# Fitting a nanobody to a bacterial OB-fold protein, round by round

Target, a bacterial OB-fold domain-containing protein: MKKVIIATALILTSGFVAAKSMPAQGGFNGPTLGAQTTVAQALEAKDDTAVQITGNITHSLGDEKYQFTDGQNTIVIEVENEDWRGVEVSPTDTVIISGKVDKDTFEDTKLDIKRVAIAG

Starting design, a nanobody (VHH): QVQLVESGGGLVQAGDSLRLSCAASGRNFSLWVMGWFRQALGKEREFVAVILPSPETTYYTDSVKGRFTISRDNAKNTVYLQMNSLKPEDTAVYYCARLQSFSNNPGLLLKLVRYWGQGTQVTVSS

Folding the sequences together gives this model.
Amino acid sequence: MKKVIIATALILTSGFVAAKSMPAQGGFNGPTLGAQTTVAQALEAKDDTAVQITGNITHSLGDEKYQFTDGQNTIVIEVENEDWRGVEVSPTDTVIISGKVDKDTFEDTKLDIKRVAIAG
Amino acid sequence: QVQLVESGGGLVQAGDSLRLSCAASGRNFSLWVMGWFRQALGKEREFVAVILPSPETTYYTDSVKGRFTISRDNAKNTVYLQMNSLKPEDTAVYYCARLQSFSNNPGLLLKLVRYWGQGTQVTVSS
Repeated sequence: MKKVIIATALILTSGFVAAKSMPAQGGFNGPTLGAQTTVAQALEAKDDTAVQITGNITHSLGDEKYQFTDGQNTIVIEVENEDWRGVEVSPTDTVIISGKVDKDTFEDTKLDIKRVAIAG
Repeated sequence: QVQLVESGGGLVQAGDSLRLSCAASGRNFSLWVMGWFRQALGKEREFVAVILPSPETTYYTDSVKGRFTISRDNAKNTVYLQMNSLKPEDTAVYYCARLQSFSNNPGLLLKLVRYWGQGTQVTVSS
């Protein structure tokens, strides 16, 4: 009886870690363990979908826009100057970018990026 | 609104060269992923070449590597395909395209095309 209750509580606690799979847009702005997205998935996602993608920023395109690749696909990202938060990266640095899909009927899908972190 | 207009197609003999041009209209051309696709009679449209906003970043289907060169002139909103050493199997309608992104999966590339040009016929006789 008590062993089953303890194991059930541990399982429920472990099972309730599944609540971390619910992205809280305003609560946590850091990387989500196991919630990696690809550029391909971001291209198919709805507007404003939160994304976190590992890859490389290969070129500055001007006007706060950059060329980004995850090794399989390439997409334009936008990183406002203040959102770099002093992080300096080169094309050979692997980064984790976090932000959201910006999908427009008349424009190519972009990613609006709010955080860039050097992967570790 | 984006419009893509191809030109430069024609009838040539094997071994000849042709240069295709694609005039694009619209804002922010320098940010676009541009490409050339082709469709031979009775076949599916296939990827030929792609150029990224960084114009030195280009990709080619295997059958054209070393013979075809994609380039862009952002000041003229124009993409080019220089086709050298043409072969009869290069005979197709060639389409200029604006893509959302490049993918190394050919099946996904077609789904990434946002706008197609009207096409220009290239015929290579033996």

Numbering runs sequentially along each chain, not by an antibody scheme. Every complex here is a computed model, and every outcome is a judgement on that model, not a laboratory measurement.

The site on the target mixes greasy and polar ground. L43 lies in a helix; H59, L61, K65, Q67, T74 and I75 lie on strands; G71, Q72 and N73 form one loop, and F106 to T109 another, which carries the acidic residues E107 and D108.

The nanobody meets this surface with all three of its variable loops. From CDR1, L31 rests against the target's L61 and K65. From CDR2, L52 sits against Q67 and T74, P53 against L61, and S54 and E56 hydrogen-bond around H59 and Q67. From CDR3, R98 forms a salt bridge with D108, Q100 reaches L43, D108 and T109, and the stretch from S101 to N104 runs along T74, N73 and Q72, partly through backbone hydrogen bonds.

In each round, one or more substitutions are made in the parent, which is the best design so far. A variant becomes the new parent only if it ranks clearly ahead.

## Round 1: S103W

S103 sits in the middle of CDR3, where its small polar side chain hydrogen-bonds to N73 of the target. The substitution puts a large aromatic tryptophan there.

The variant is predicted to bind worse, so the starting design remains the parent. The model cannot place W103 against the target with any confidence, and the link to N73 is no longer seen. A likely reason is size: a spot that holds a serine may have little room for a side chain this large.

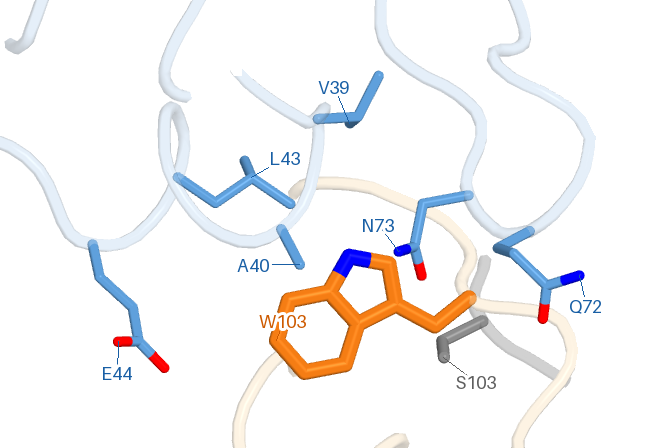
S103W, laid onto the parent's pose, with the target's L43, Q72 and N73 among the residues drawn; the old side chain is gray, the new one orange and the target blue. Here and below, any dashes link polar atoms that lie close in one sampled model; only those that persist from model to model count as bonds in the text.

## Round 2: S101A

S101, also in CDR3, lies against the target's L43 and hydrogen-bonds to the backbone of T74. Alanine is about the same size but has no hydroxyl, so it cannot make that hydrogen bond.

The modelled interface improves by a large margin, and S101A is carried forward. A101 now touches both L43 and I75, two greasy residues. Elsewhere, the binder's R114 gains a hydrogen bond to the backbone of the target's D104. The probable explanation is that a small nonpolar side chain suits this greasy pocket better than a polar one, enough to outweigh the lost hydrogen bond.

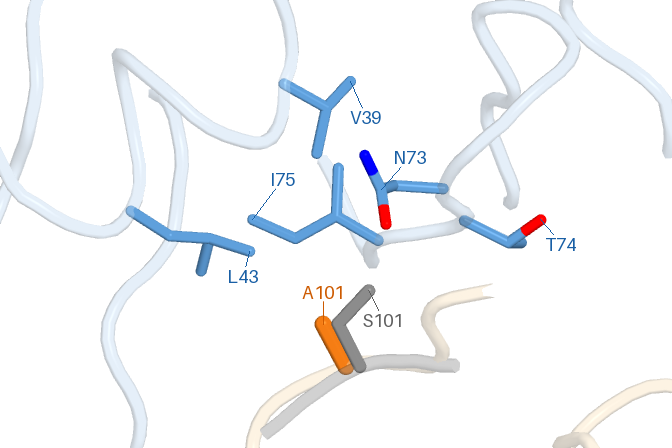
S101A beside the target's L43, T74 and I75.

## Round 3: V33T

V33 belongs to CDR1 and makes no steady contact with the target. Threonine has nearly the same shape but adds a hydroxyl.

Predicted affinity stays about where it was, and the parent keeps its valine. T33 makes no steady contact either, which fits the flat result: a modest change in polarity has little to act on where the target is out of reach.

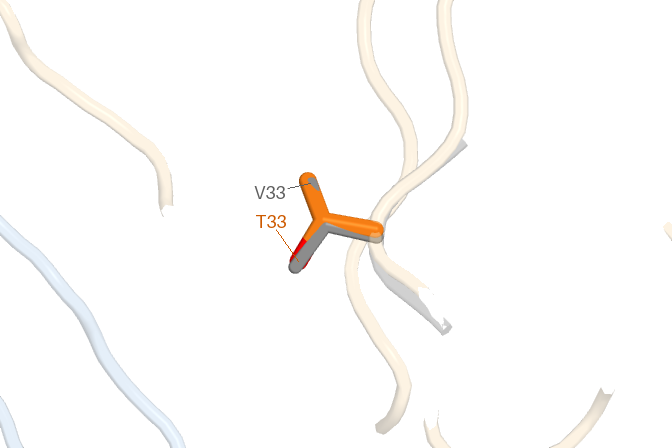
V33T in CDR1, with no target residue close enough to be drawn.

## Round 4: V33I, T57D and L108K

Three substitutions come together. V33 still has no steady partner. T57, in CDR2, only grazes the target's H59 and Q67. L108, far along CDR3, has marginal contact with A40 and N73.

Together they are predicted to improve binding, by a plain margin, and all three join the parent. D57 now hydrogen-bonds to Q67, I33 lightly touches T74, and K108 has no steady contact. Other contacts shift too: the side chain of S54 trades its hydrogen bond with Q67 for one with H59, Q100 loses its hydrogen bond to T109, and A101 eases away from L43. The new bond from D57 is a plausible contributor, since a charged side chain suits a polar partner such as Q67, but the trio cannot be separated here.

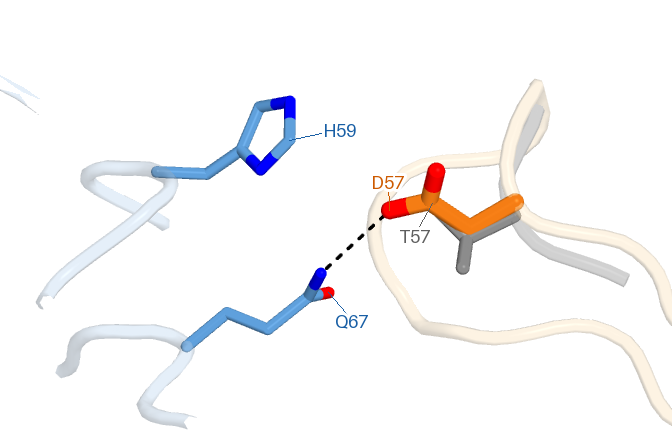
T57D next to the target's H59 and Q67.

## Round 5: L52S, S54N and N104Q

Two of these substitutions are in CDR2 and one is in CDR3. L52 rests on the target's Q67. S54 sits against H59, hydrogen-bonds to it, and makes a backbone hydrogen bond to Q67. N104 hydrogen-bonds to the backbone of G71 and pairs backbone to backbone with Q72. The replacements are a small polar serine, a larger asparagine and a longer glutamine.

The variant is predicted to bind far more weakly, and the parent is unchanged. None of the three new residues settles into a trustworthy position on the target. Greasy bulk is lost at 52 while polar side chains grow at 54 and 104, but nothing in this round shows which change matters most.

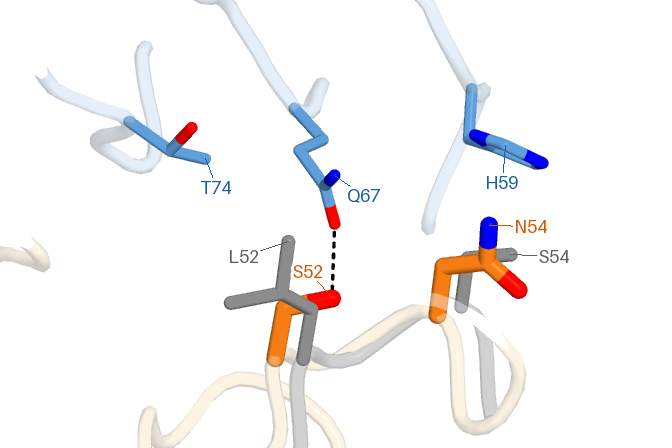
L52S and S54N near the target's H59, Q67 and T74.

## Round 6: P53F, S54Q and S103Y

All three substitutions add bulk. P53 lies against the target's L61, S54 works between H59 and Q67 as before, and S103 holds its hydrogen bond to N73. In their places come phenylalanine, glutamine and tyrosine.

Predicted affinity falls steeply, and the parent stands. The model gives no reliable placement for any of the three. Crowding is a reasonable suspicion, in keeping with the single tryptophan tried at 103, though the blame cannot be divided among the three.

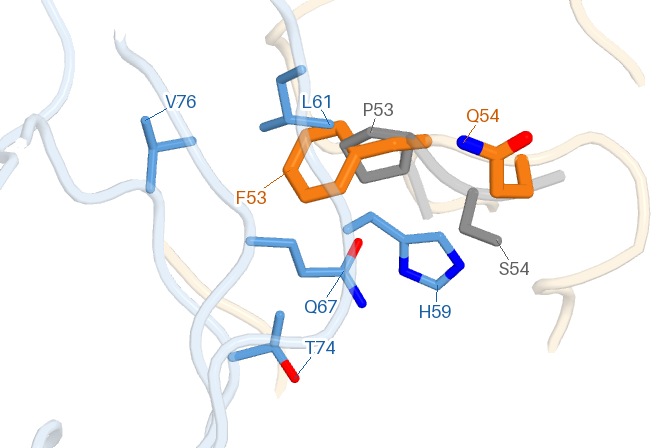
P53F and S54Q around the target's H59, L61 and Q67.

## Round 7: I33T, S54A and D57S

This set trims side chains in CDR1 and CDR2. I33 lightly touches T74, S54 bonds to H59 through its side chain and to Q67 through its backbone, and D57 hydrogen-bonds to Q67. Threonine, alanine and serine replace them.

The variant ranks level with the parent, which is kept. A54 loses the hydrogen bond to H59 but still rests against it, and its backbone bond to Q67 survives. S57 also keeps a hydrogen bond to Q67, while T33 has no steady contact. In CDR3, A101 returns to L43 and F102 now sits against T74. Most of the CDR2 contacts persist with smaller side chains, which probably explains why so little changes overall.

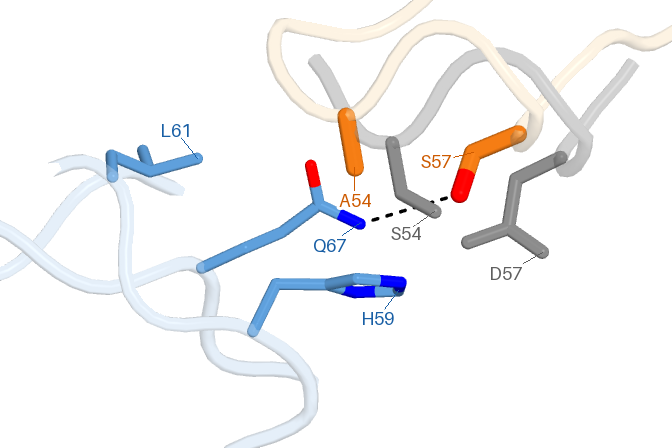
S54A and D57S facing the target's H59 and Q67.

## Round 8: E56D

E56, in CDR2, hydrogen-bonds to the target's H59. Aspartate keeps the negative charge on a shorter side chain.

Binding is predicted to be about as good as before, and E56 stays in the parent. D56 has no steady contact with the target, so the bond to H59 is gone. The shorter reach probably accounts for that loss, and the level result suggests that this bond adds little in the model.

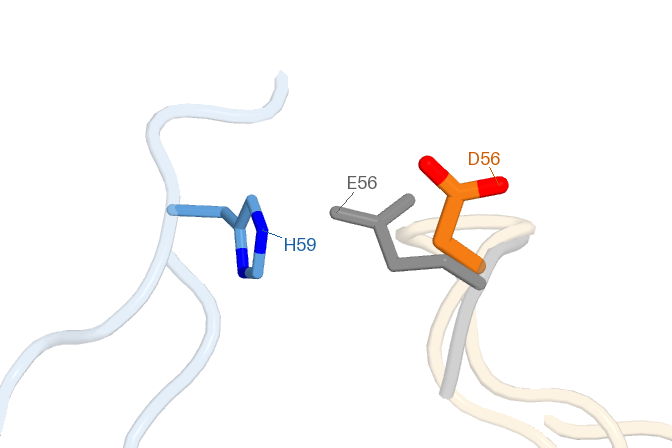
E56D opposite the target's H59.

## Round 9: L52I

L52 of CDR2 rests on the target's Q67. Isoleucine has the same number of atoms and is just as greasy, but it branches closer to the backbone.

This lone substitution is predicted to impair binding severely, and the parent keeps L52. I52 finds no dependable position on the target. With size and greasiness matched, shape is the likeliest cause, although the contacts do not show how it acts.

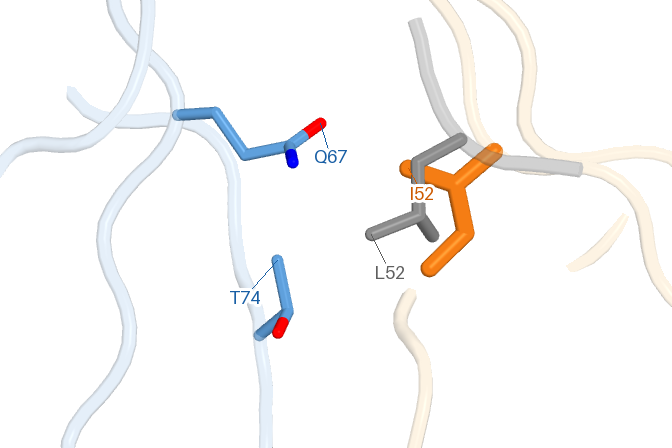
L52I by the target's Q67 and T74.

## Round 10: Q100E

Q100 of CDR3 sits against the target's L43, close to the loop that carries D108 and T109. Glutamate is nearly the same size but brings a negative charge.

The modelled interface is neither clearly better nor clearly worse, and Q100 remains. E100 keeps L43, comes up against D108, and hydrogen-bonds to both the side chain and the backbone of T109; A101 also returns to L43. These gains may be offset by placing one negative charge beside another, that of D108.

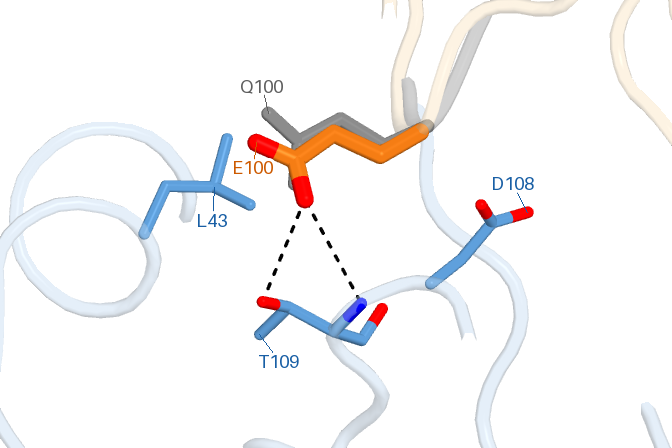
Q100E among the target's L43, D108 and T109.

## Round 11: S54A, E56D and Q100E

Three substitutions seen earlier are now combined. In the parent, S54 and E56 both hydrogen-bond to the target's H59, S54 also bonds to Q67 through its backbone, and Q100 rests on L43.

Predicted affinity again holds roughly steady, and the parent is retained. A54 keeps its place against H59 and its backbone bond to Q67, D56 has no steady contact, and E100 touches L43 and D108 and hydrogen-bonds to T109. Both side-chain bonds to H59 are gone at little apparent cost, perhaps because the new contacts at 100 make up for them.

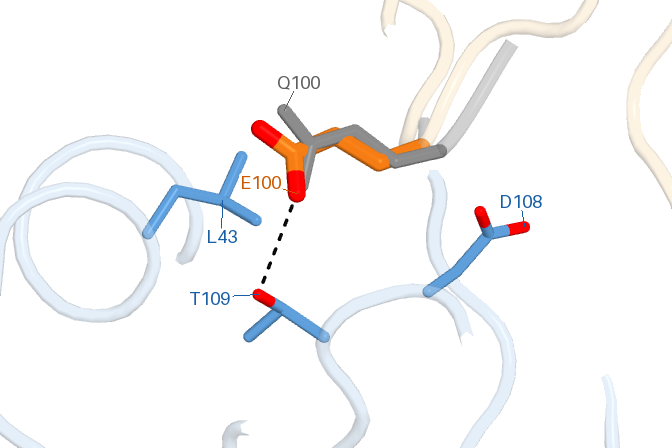
Q100E, from the combined variant, near the target's L43, D108 and T109.

## Round 12: D57L

D57 hydrogen-bonds to the target's Q67. Leucine is of similar size but greasy, and it cannot make that bond.

The variant is predicted to bind worse, and D57 stays. L57 only brushes H59 and Q67, and its neighbors suffer as well: L52 loses its contact with Q67, and S54 loses its hydrogen bonds to both H59 and Q67. A greasy side chain is probably a poor match for this polar patch.

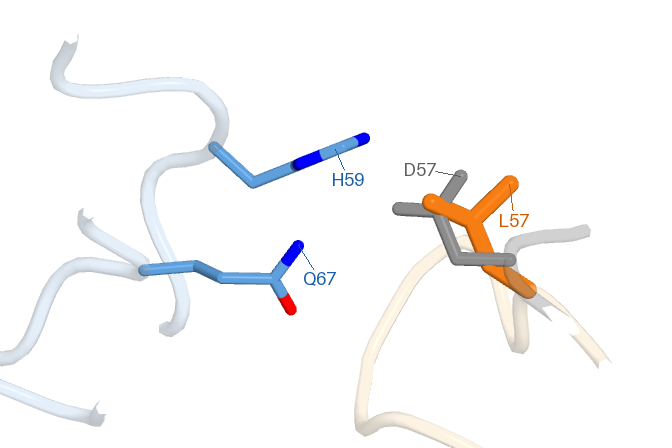
D57L at the target's H59 and Q67.

## Round 13: R114H

R114, late in CDR3, makes only slight contact with the target's E107, D108 and T109. Histidine is shorter and aromatic, and carries less positive charge.

There is no real change in predicted binding, and the arginine is kept. H114 rests against E107 and hydrogen-bonds to D108, while Q100 regains its bond to T109 and A101 its contact with L43. Either side chain can favor an acidic loop, which may be why the two rank alike, but the extra contacts bring no visible gain.

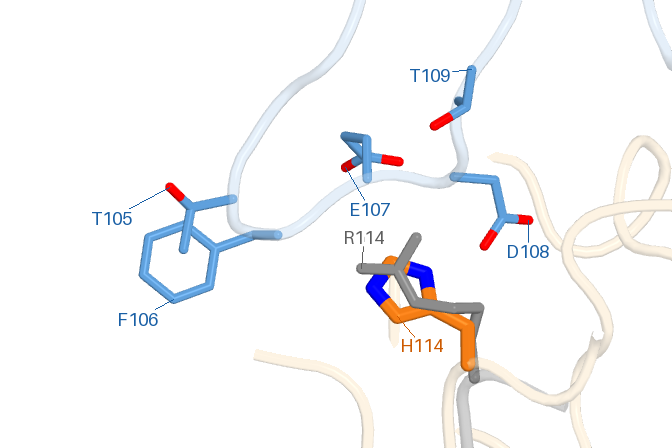
R114H facing the target's E107, D108 and T109.

## Round 14: P53N, Q100K and F102H

P53 touches the target's L61, Q100 touches L43, and F102 pairs backbone to backbone with T74. Asparagine, lysine and histidine make all three positions more polar.

The modelled interface deteriorates drastically, and the parent carries on. None of the new residues can be placed with confidence. Swapping greasy side chains for polar ones at 53 and 102 is a possible cause, but the three effects remain tangled.

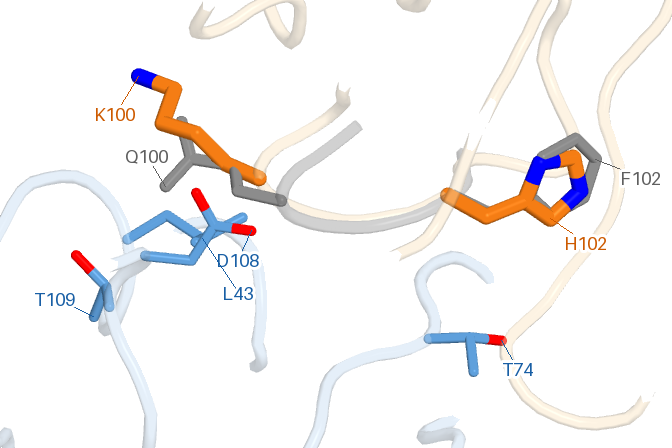
Q100K and F102H near the target's L43, T74 and D108.

## Round 15: I33V, D57N and S103D

I33 lightly touches T74, D57 hydrogen-bonds to Q67, and S103 hydrogen-bonds to N73. Valine is slightly smaller, asparagine removes a charge, and aspartate adds one.

Together these are predicted to weaken binding, and the parent is unchanged. D103 does well on paper, touching and hydrogen-bonding to both Q72 and N73, but N57 only skims H59 and Q67, and V33 has no steady contact. S54 swaps its side-chain bond from H59 to Q67, and F102 gains contacts with N73 and T74. The lost bond at 57 may weigh against the gains, though this set cannot prove it.

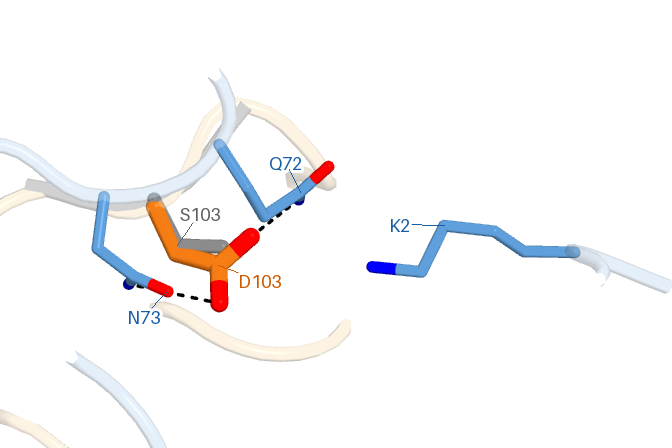
S103D by the target's Q72 and N73.

## Round 16: Q100M, A101I and R114N

All three substitutions are in CDR3. Q100 rests on L43, A101 lightly touches L43 and T74, and R114 skirts E107, D108 and T109. Methionine and isoleucine add greasy surface, while asparagine gives up a positive charge.

The variant is predicted to bind less well, so the parent survives. Yet contacts increase: I101 reaches V39, L43, N73 and I75, N114 hydrogen-bonds to D108, F102 sits against T74, and M100 holds L43. The contacts do not explain the drop.

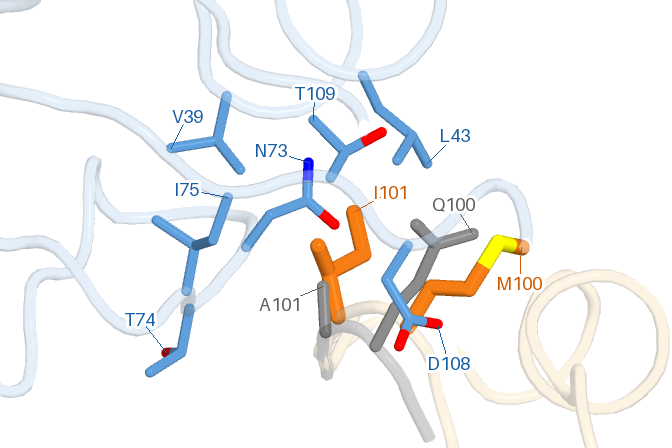
Q100M and A101I around the target's L43, T74 and I75.

## The final design

The best design overall is the parent set in round 4, which carries S101A, V33I, T57D and L108K. It is predicted to bind far better than the start, with moderate confidence in the modelled interface.

Final design: QVQLVESGGGLVQAGDSLRLSCAASGRNFSLWIMGWFRQALGKEREFVAVILPSPEDTYYTDSVKGRFTISRDNAKNTVYLQMNSLKPEDTAVYYCARLQAFSNNPGKLLKLVRYWGQGTQVTVSS

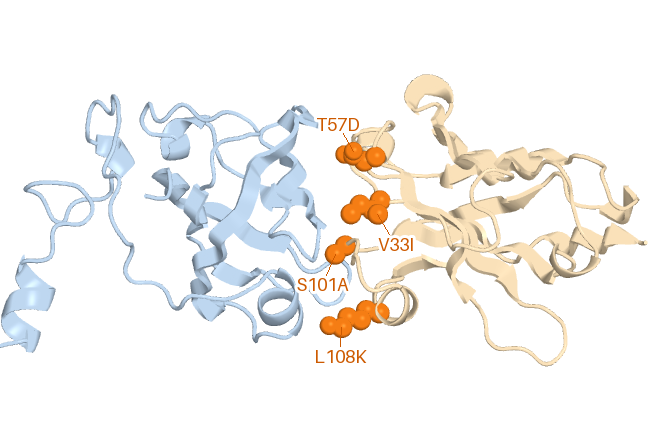
The whole final complex, with the target in pale blue, the binder in pale orange and the changed side chains as orange spheres.

## What this target wants from a binder

In CDR2, the predictions most clearly favor leucine at 52, against the target's Q67; even isoleucine fails there. Position 57 favors a side chain that can hydrogen-bond to Q67. Aspartate does this, serine appears tolerated, and leucine is worse. At 54, small is safe: serine and alanine both keep the backbone bond to Q67, while asparagine and glutamine appear only in failed combinations. P53, against L61, is best left alone, with the same caution about combined changes.

In CDR3, position 101 favors a small nonpolar residue beside L43 and I75. Alanine is far better than serine, and isoleucine appears only in a weaker combination. Position 103 favors a small polar residue near N73; tryptophan is worse, and neither tyrosine nor aspartate appears in a successful set. F102 and N104, which bond to the target through their backbones, have no tolerated replacement so far.

Other positions are more forgiving. E56 can shorten to aspartate, Q100 can become glutamate, and R114 can become histidine, all with little predicted change. Position 33 seems to matter little, and lysine at 108 is untested on its own.

The broad advice is to keep the greasy contacts snug, answer Q67 and N73 with modest polar side chains, and avoid bulk where a small residue already fits. Added contacts alone are a poor guide: several variants gain them without any predicted benefit.